User: The target is an E2 ubiquitin-conjugating enzyme from flowering plants.

Its sequence: MSTPAKKRLMRDFKRLQQDPPAGISGAPYDSNIMLWNAVIFGPDDTPWDGGTFKMTLQFSEDYPNKPPRVHFVSRMFHPNIYADGSICLDILQNQWSPIYDVAAILTSIQSLLSDPNPNSPANSEAARLFSENKRDYNRKVREIVEQSWTAD

The starting nanobody: EVQLVESGGGLVQPGGSLRLSCAASGFFFDLYNMSWVRQAPGKGLEWVAVISFDEKKKDYVDSVKGRFTISRDNAKKSLYLQMNSLRAEDTAVYYCARISPIPLSGGRLAIDVRGQGTLVTVSS

Where is the binding site?

Reply: It spans a target helix bearing Met10, Phe13, Lys14, Gln17 and Gln18, strands including Ser25 to Pro28, Asn37, Val39 and Phe41, and loop residues Asp30 and Ile33. Numbering is sequential along each chain, with no antibody scheme. Each nanobody mutant is compared with the template, the best design so far. All structures and effects here are model predictions, untested by experiment.

User: What happens with Leu31 to Phe and Ile102 to Val?

Reply: Predicted binding is essentially unchanged, so the template stays. In CDR1, Phe31 preserves leucine's contacts with target Met10, Phe13 and Lys14 and its backbone hydrogen bond to Gln17. In CDR3, the smaller Val102 keeps target Gly26 and Val39 but loses Ala27 and Asn37.

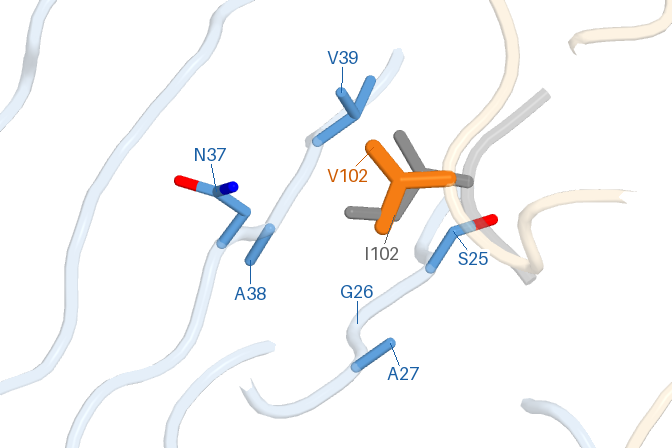
Ile102 to Val, with the old side chain gray, the new one orange, and target residues, including Gly26 and Val39, blue. Throughout, dashed lines are the polar contacts of just the one model drawn; the text counts only contacts that most of the models share.

User: And Phe53 to Glu with Ile102 to Leu?

Reply: This mutant ranks lower and has no reliable pose. In the template, Phe53 of CDR2 lies against target Lys14, Gln17 and Gln18, while Ile102 rests on the strands. Replacing a ring with a charge, or moving an aliphatic branch, could each spoil the fit.

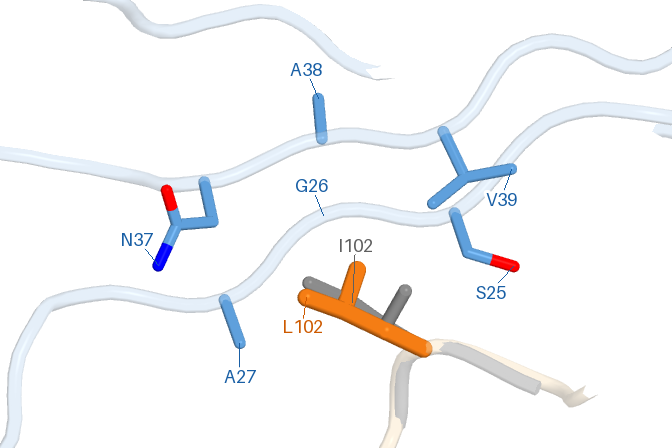
Ile102 to Leu, beside target Gly26, Ala27, Asn37 and Val39.

User: What about Asn33 to Glu?

Reply: It is predicted to be beneficial, and this mutant becomes the template. Asn33 in CDR1 only grazes target Gln17, and Glu33 has no persistent partner on the target, so the contacts do not explain the gain.

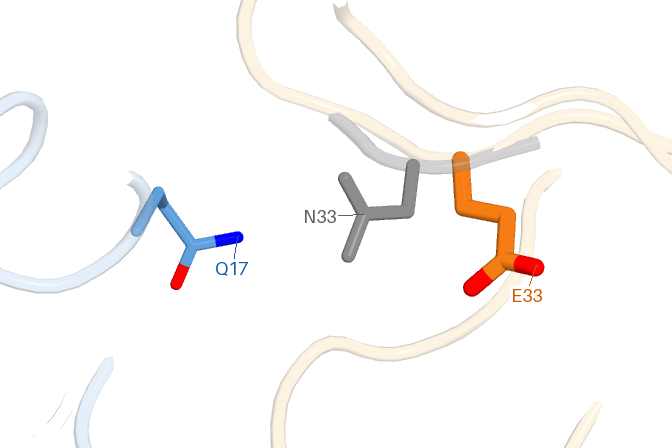
Asn33 to Glu, with target Gln17.

User: How does Pro101 to Tyr with Ile102 to His fare?

Reply: Predicted binding is greatly reduced. The template's Pro101 nestles against target Phe13 and Ala27, with Ile102 alongside on the strands. The mutant cannot be placed with confidence; two aromatic rings with polar groups may fit poorly where compact, nonpolar CDR3 residues sit.

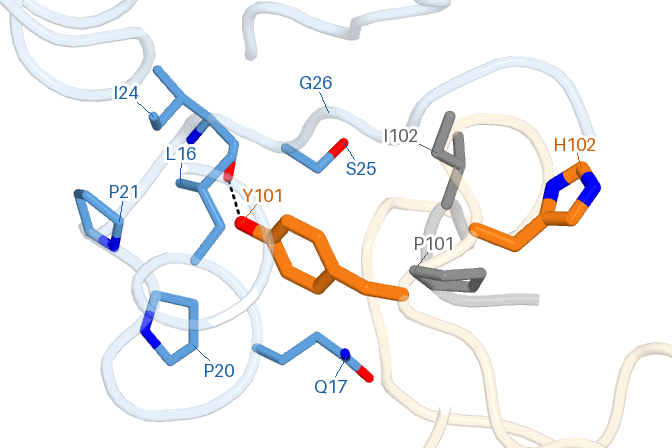
Pro101 to Tyr and Ile102 to His, near target Gln17, Ile24, Ser25 and Gly26.

User: What about Leu31 to Gln plus Ser105 to Phe?

Reply: The calculation strongly disfavors the pair and yields no dependable complex. The template's Leu31 contacts target Phe13 and Lys14, whereas Ser105 in CDR3 merely brushes target Trp149. A polar amide may be a poor partner for that helix's ring and methylene groups, though Phe105 could also contribute.

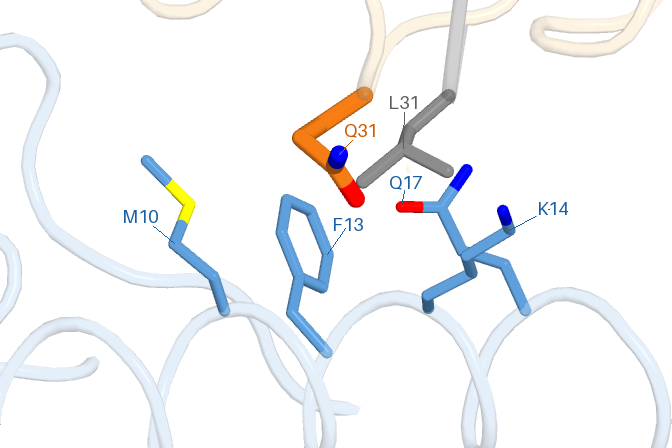
Leu31 to Gln, with target Met10, Phe13, Lys14 and Gln17.

User: And Phe28 to Tyr with Pro101 to Gln?

Reply: That ranks lower. In CDR1, Tyr28 retains target Met10 and Ile33 and adds Asp30 and Ser31, while Gln101 still meets target Phe13 and Ala27. Binder Gly26 gains a backbone hydrogen bond to target Ser31, and binder Pro103 reaches target Ser25. Extra contacts thus need not help; losing proline's rigid, nonpolar ring may outweigh them.

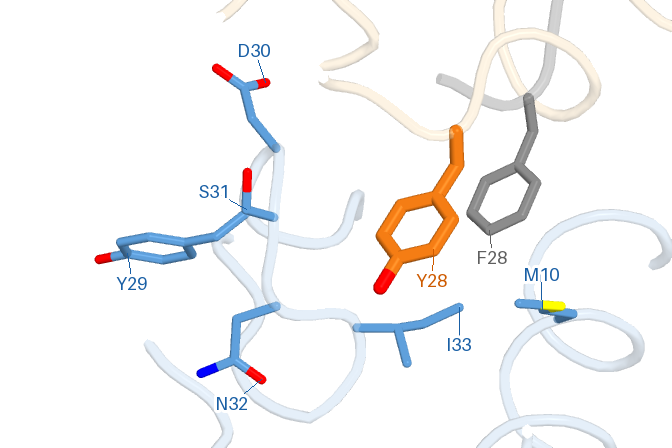
Phe28 to Tyr, with target Met10, Asp30, Ser31 and Ile33.

User: What does Leu31 to Ile do alone?

Reply: It is predicted to weaken binding sharply. Leucine lies against target Phe13 and Lys14 and makes a backbone hydrogen bond to Gln17, but isoleucine gives no trustworthy pose. Since both are hydrophobic and equal in size, shape is the likely cause: branching next to the backbone may crowd the helix or distort CDR1.

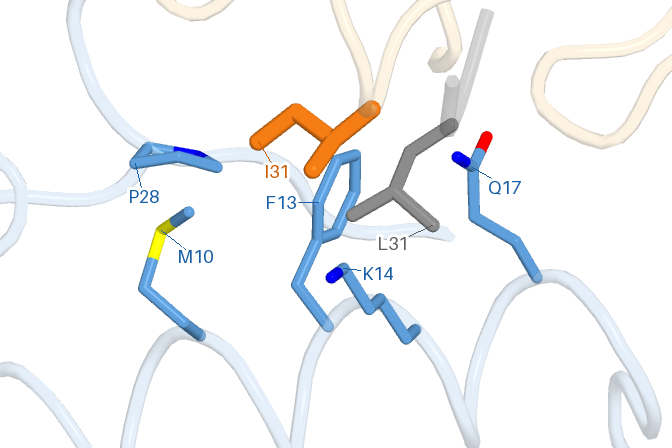
Leu31 to Ile, beside target Met10, Phe13, Lys14 and Gln17.

User: And Arg98 to Lys?

Reply: Predicted binding is reduced. Either CDR3 residue forms a salt bridge with target Asp30, but with lysine, binder Asp112 sits close to that same acid. Arginine's broad guanidinium group may be better at keeping the negative charges apart.

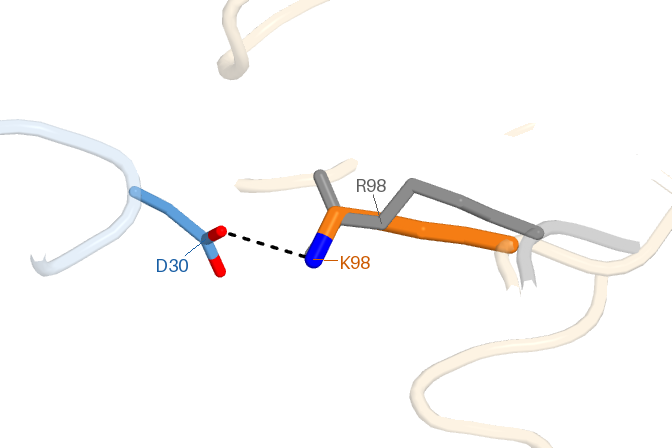
Arg98 to Lys, with target Asp30.

User: What comes of Phe53 to Thr and Ile102 to Tyr?

Reply: This mutant ranks far lower, and its placement is uncertain. Threonine may be too short to replace Phe53 against target Gln17 and Gln18, and tyrosine too bulky for Ile102's place over target Gly26 and Val39. Their effects cannot be separated.

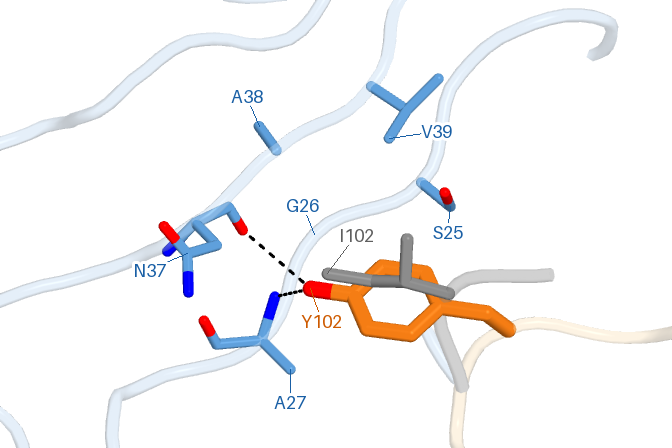
Ile102 to Tyr, near target Ser25, Gly26, Asn37 and Val39.

User: How about Ser100 to Asp?

Reply: It is predicted to be deleterious. Neither residue at this CDR3 position consistently touches the target, and a new contact between binder Leu104 and target Lys54 does not account for the decline. The added charge might alter the loop's conformation.

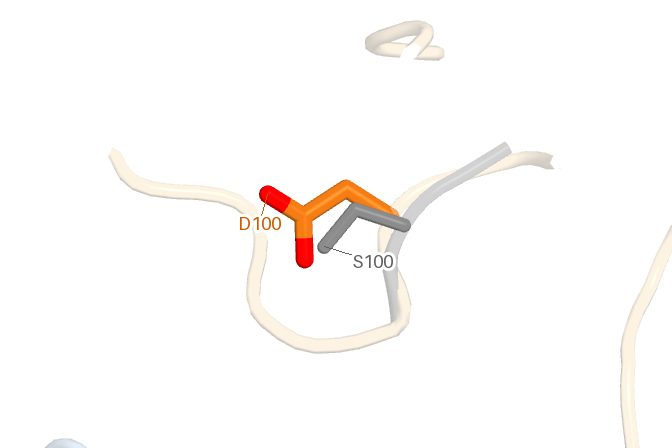
Ser100 to Asp, with no target residue near enough to draw.

User: And Glu55 to Gly with Gly107 to Ser?

Reply: The pair is disfavored by the calculation. Position 55 in CDR2 and position 107 in CDR3 lack stable target contacts before and after, leaving no direct explanation. Adding or removing glycine can change loop flexibility, which may matter here.

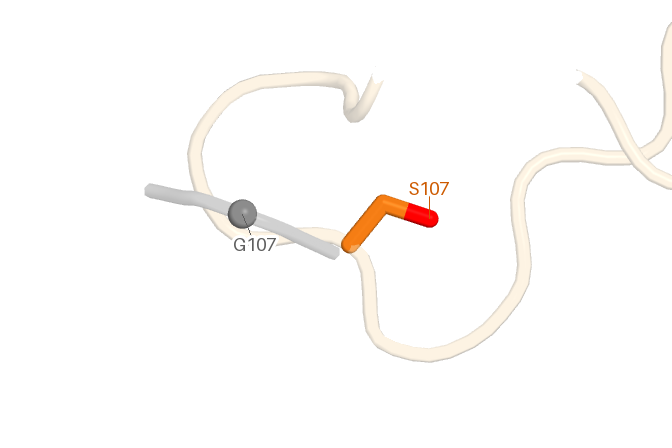
Gly107 to Ser, with the old binder overlaid on the new pose and no target residue close enough to show.

User: What about Phe28 to Tyr with Glu33 to Arg?

Reply: Predicted binding falls steeply, and no credible pose emerges. The template's Phe28 touches target Met10 and Ile33, while Glu33 has no lasting contact. Reversing the charge where glutamate is favored is a plausible cause, but this mutant does not isolate it.

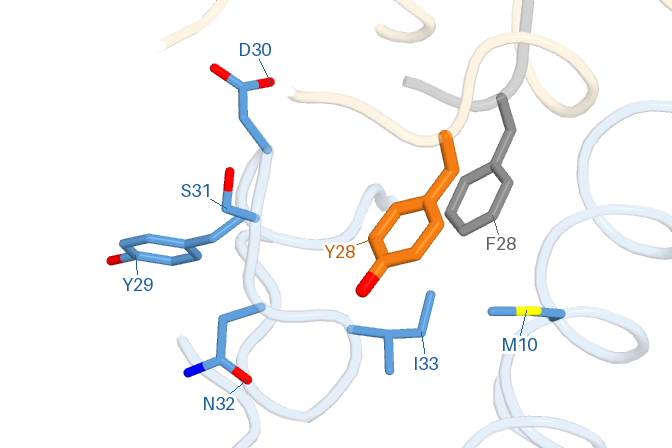
Phe28 to Tyr, near target Met10, Asp30 and Ile33.

User: And Phe27 to Trp together with Arg98 to Lys?

Reply: This ranks lower. Phe27 in CDR1 only skims target Asp30, whereas Trp27 settles against target Met10 and Ile33. Lys98 keeps the salt bridge to target Asp30 and binder Arg114 adds another, but binder Asp112 again approaches that acid. The repulsion suspected with Lys98 alone may persist.

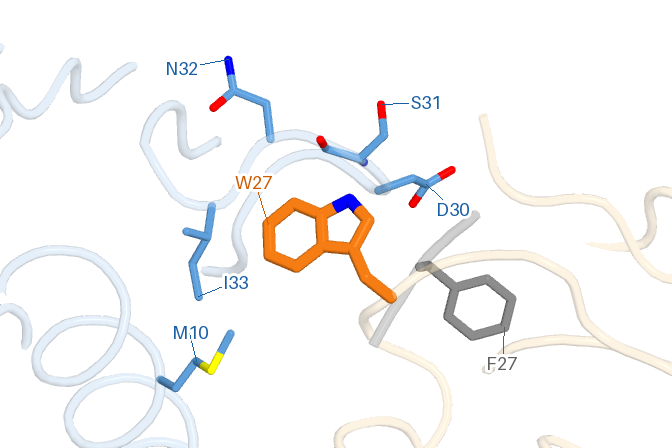
Phe27 to Trp, with the old binder overlaid on the new pose, near target Met10, Asp30 and Ile33.

User: What do Ile99 to Pro and Pro103 to Ile give?

Reply: Together they are predicted to strengthen binding, and both join Glu33 in the template. Position 103 trades its contact with target Phe41 for packing and a backbone hydrogen bond at target Ser25. Position 99 has no stable target contact either way. Removing proline frees a backbone NH, and adding one earlier may brace CDR3, so either mutation could contribute.

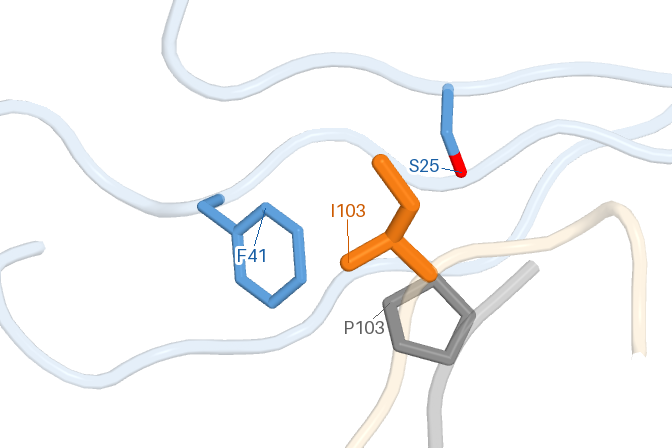
Pro103 to Ile, with target Ser25 and Phe41.

User: How about Leu31 to Tyr and Pro101 to Leu?

Reply: The calculation disfavors them. Tyr31 keeps target Met10, Phe13 and Lys14 but loses the backbone hydrogen bond to Gln17. Leu101 retains target Phe13 and Ala27 and gains a backbone hydrogen bond to Ser25, while binder Ile103 lets go of that serine and binder Leu104 meets target Phe41. The new interactions apparently fail to offset the lost ones.

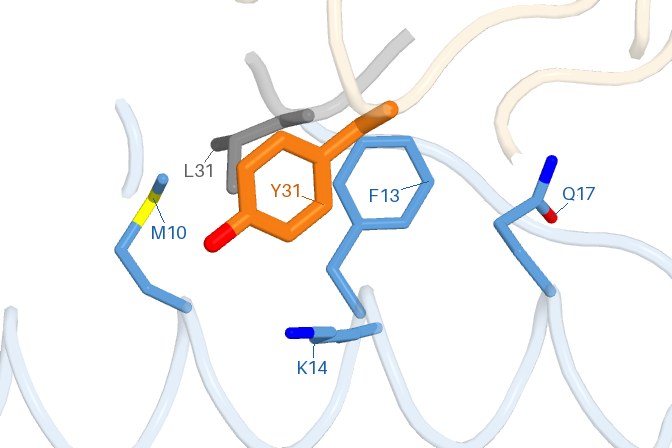
Leu31 to Tyr, with target Met10, Phe13, Lys14 and Gln17.

User: And Pro101 to Met with Ile103 to Ser?

Reply: Predicted binding is reduced. Met101 reaches target Gln17 as well as Phe13 and Ala27, and binder Phe28 and Leu104 pick up target Ile33 and Phe41, respectively. However, Ser103 loses both the packing and the hydrogen bond at target Ser25. That loss, or a looser loop without proline, may be responsible.

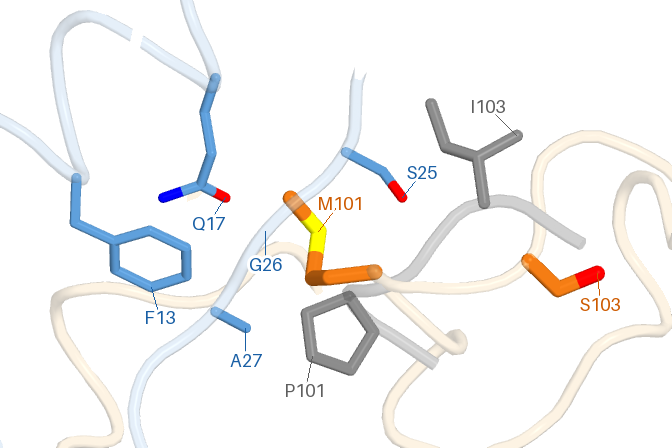
Pro101 to Met and Ile103 to Ser, near target Phe13, Gln17, Ser25 and Ala27.

User: What happens with Phe27 to Tyr and Ile102 to Asp?

Reply: The pair is predicted to be highly deleterious, with no well-defined pose. The template's Phe27 hardly reaches target Asp30, but Ile102 covers target Gly26, Ala27, Asn37 and Val39. Burying a carboxylate on that largely nonpolar surface is probably costly, though Tyr27 may play a part.

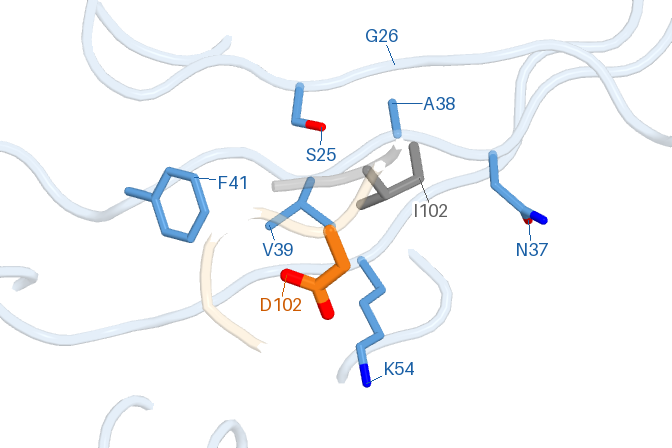
Ile102 to Asp, near target Gly26, Asn37, Val39 and Lys54.

User: And Phe28 to Tyr with Gly107 to Ser?

Reply: This mutant ranks higher and becomes the template. Tyr28 touches target Met10 just as phenylalanine does, and position 107 still has no steady partner. Binder Ile102 and Ile103 lose packing against target Asn37 and Ser25, respectively, so the contacts leave the gain unexplained. Both mutations also occur in disfavored pairs, a reminder that a pair's outcome does not settle the value of each member.

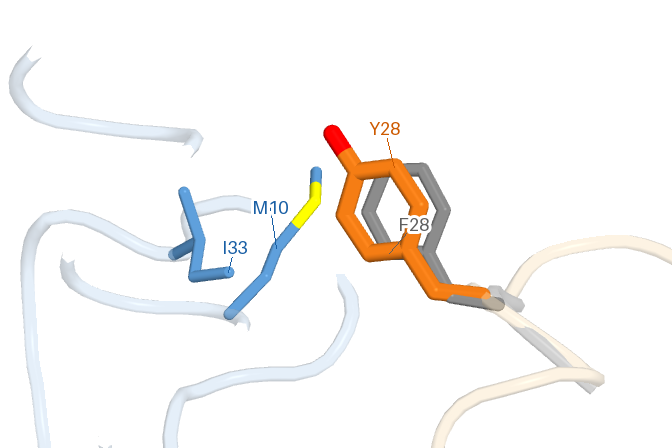
Phe28 to Tyr, with target Met10 and Ile33.

User: Which design is best overall?

Reply: The one carrying Phe28 to Tyr, Asn33 to Glu, Ile99 to Pro, Pro103 to Ile and Gly107 to Ser. It ranks far higher than the start, with moderate confidence in its predicted interface.

Its sequence: EVQLVESGGGLVQPGGSLRLSCAASGFYFDLYEMSWVRQAPGKGLEWVAVISFDEKKKDYVDSVKGRFTISRDNAKKSLYLQMNSLRAEDTAVYYCARPSPIILSGSRLAIDVRGQGTLVTVSS

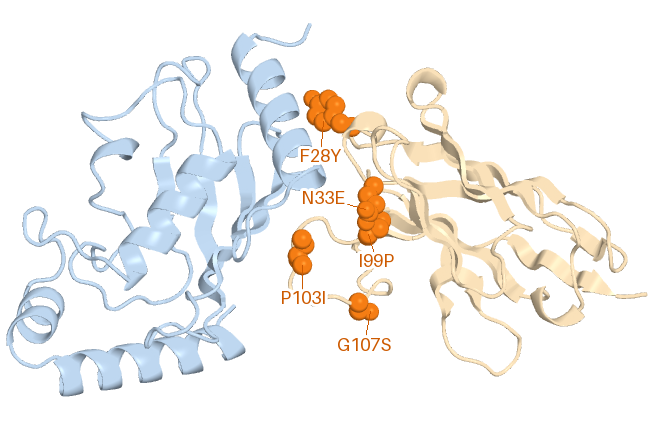
The final complex, with the target pale blue, the binder pale orange, and side chains that differ from the start as orange spheres.

User: So what does this target want from a binder?

Reply: The predictions favor closely fitting hydrophobic side chains along the target helix: binder Tyr28 on Met10, Leu31 and Tyr32 on Phe13, and Phe53 across Lys14, Gln17 and Gln18. Binder Leu31 and Asp54 add hydrogen bonds to target Gln17 and Gln18, respectively. Position 31 seems to need a nonpolar residue without a branch beside the backbone, such as leucine or perhaps phenylalanine.

In CDR3, they favor Pro101 against target Phe13 and Ala27, and isoleucine, or possibly valine, at 102 over target Gly26 and Val39. Binder Pro101 and Ile103 make backbone hydrogen bonds to target Ser25, binder Leu104 also leans on target Val39, and binder Arg98 pairs with target Asp30. Without steady contact, Glu33 is favored alone, and Pro99 and Ser107 in combination with their partner mutations.

The clearest things to avoid, by these predictions, are Ile31, Lys98 and Asp100 in the binder, each disfavored on its own. Replacing Pro101 or Phe53, or putting a charged or aromatic residue at 102, also looks unfavorable, though that evidence comes only from paired mutations.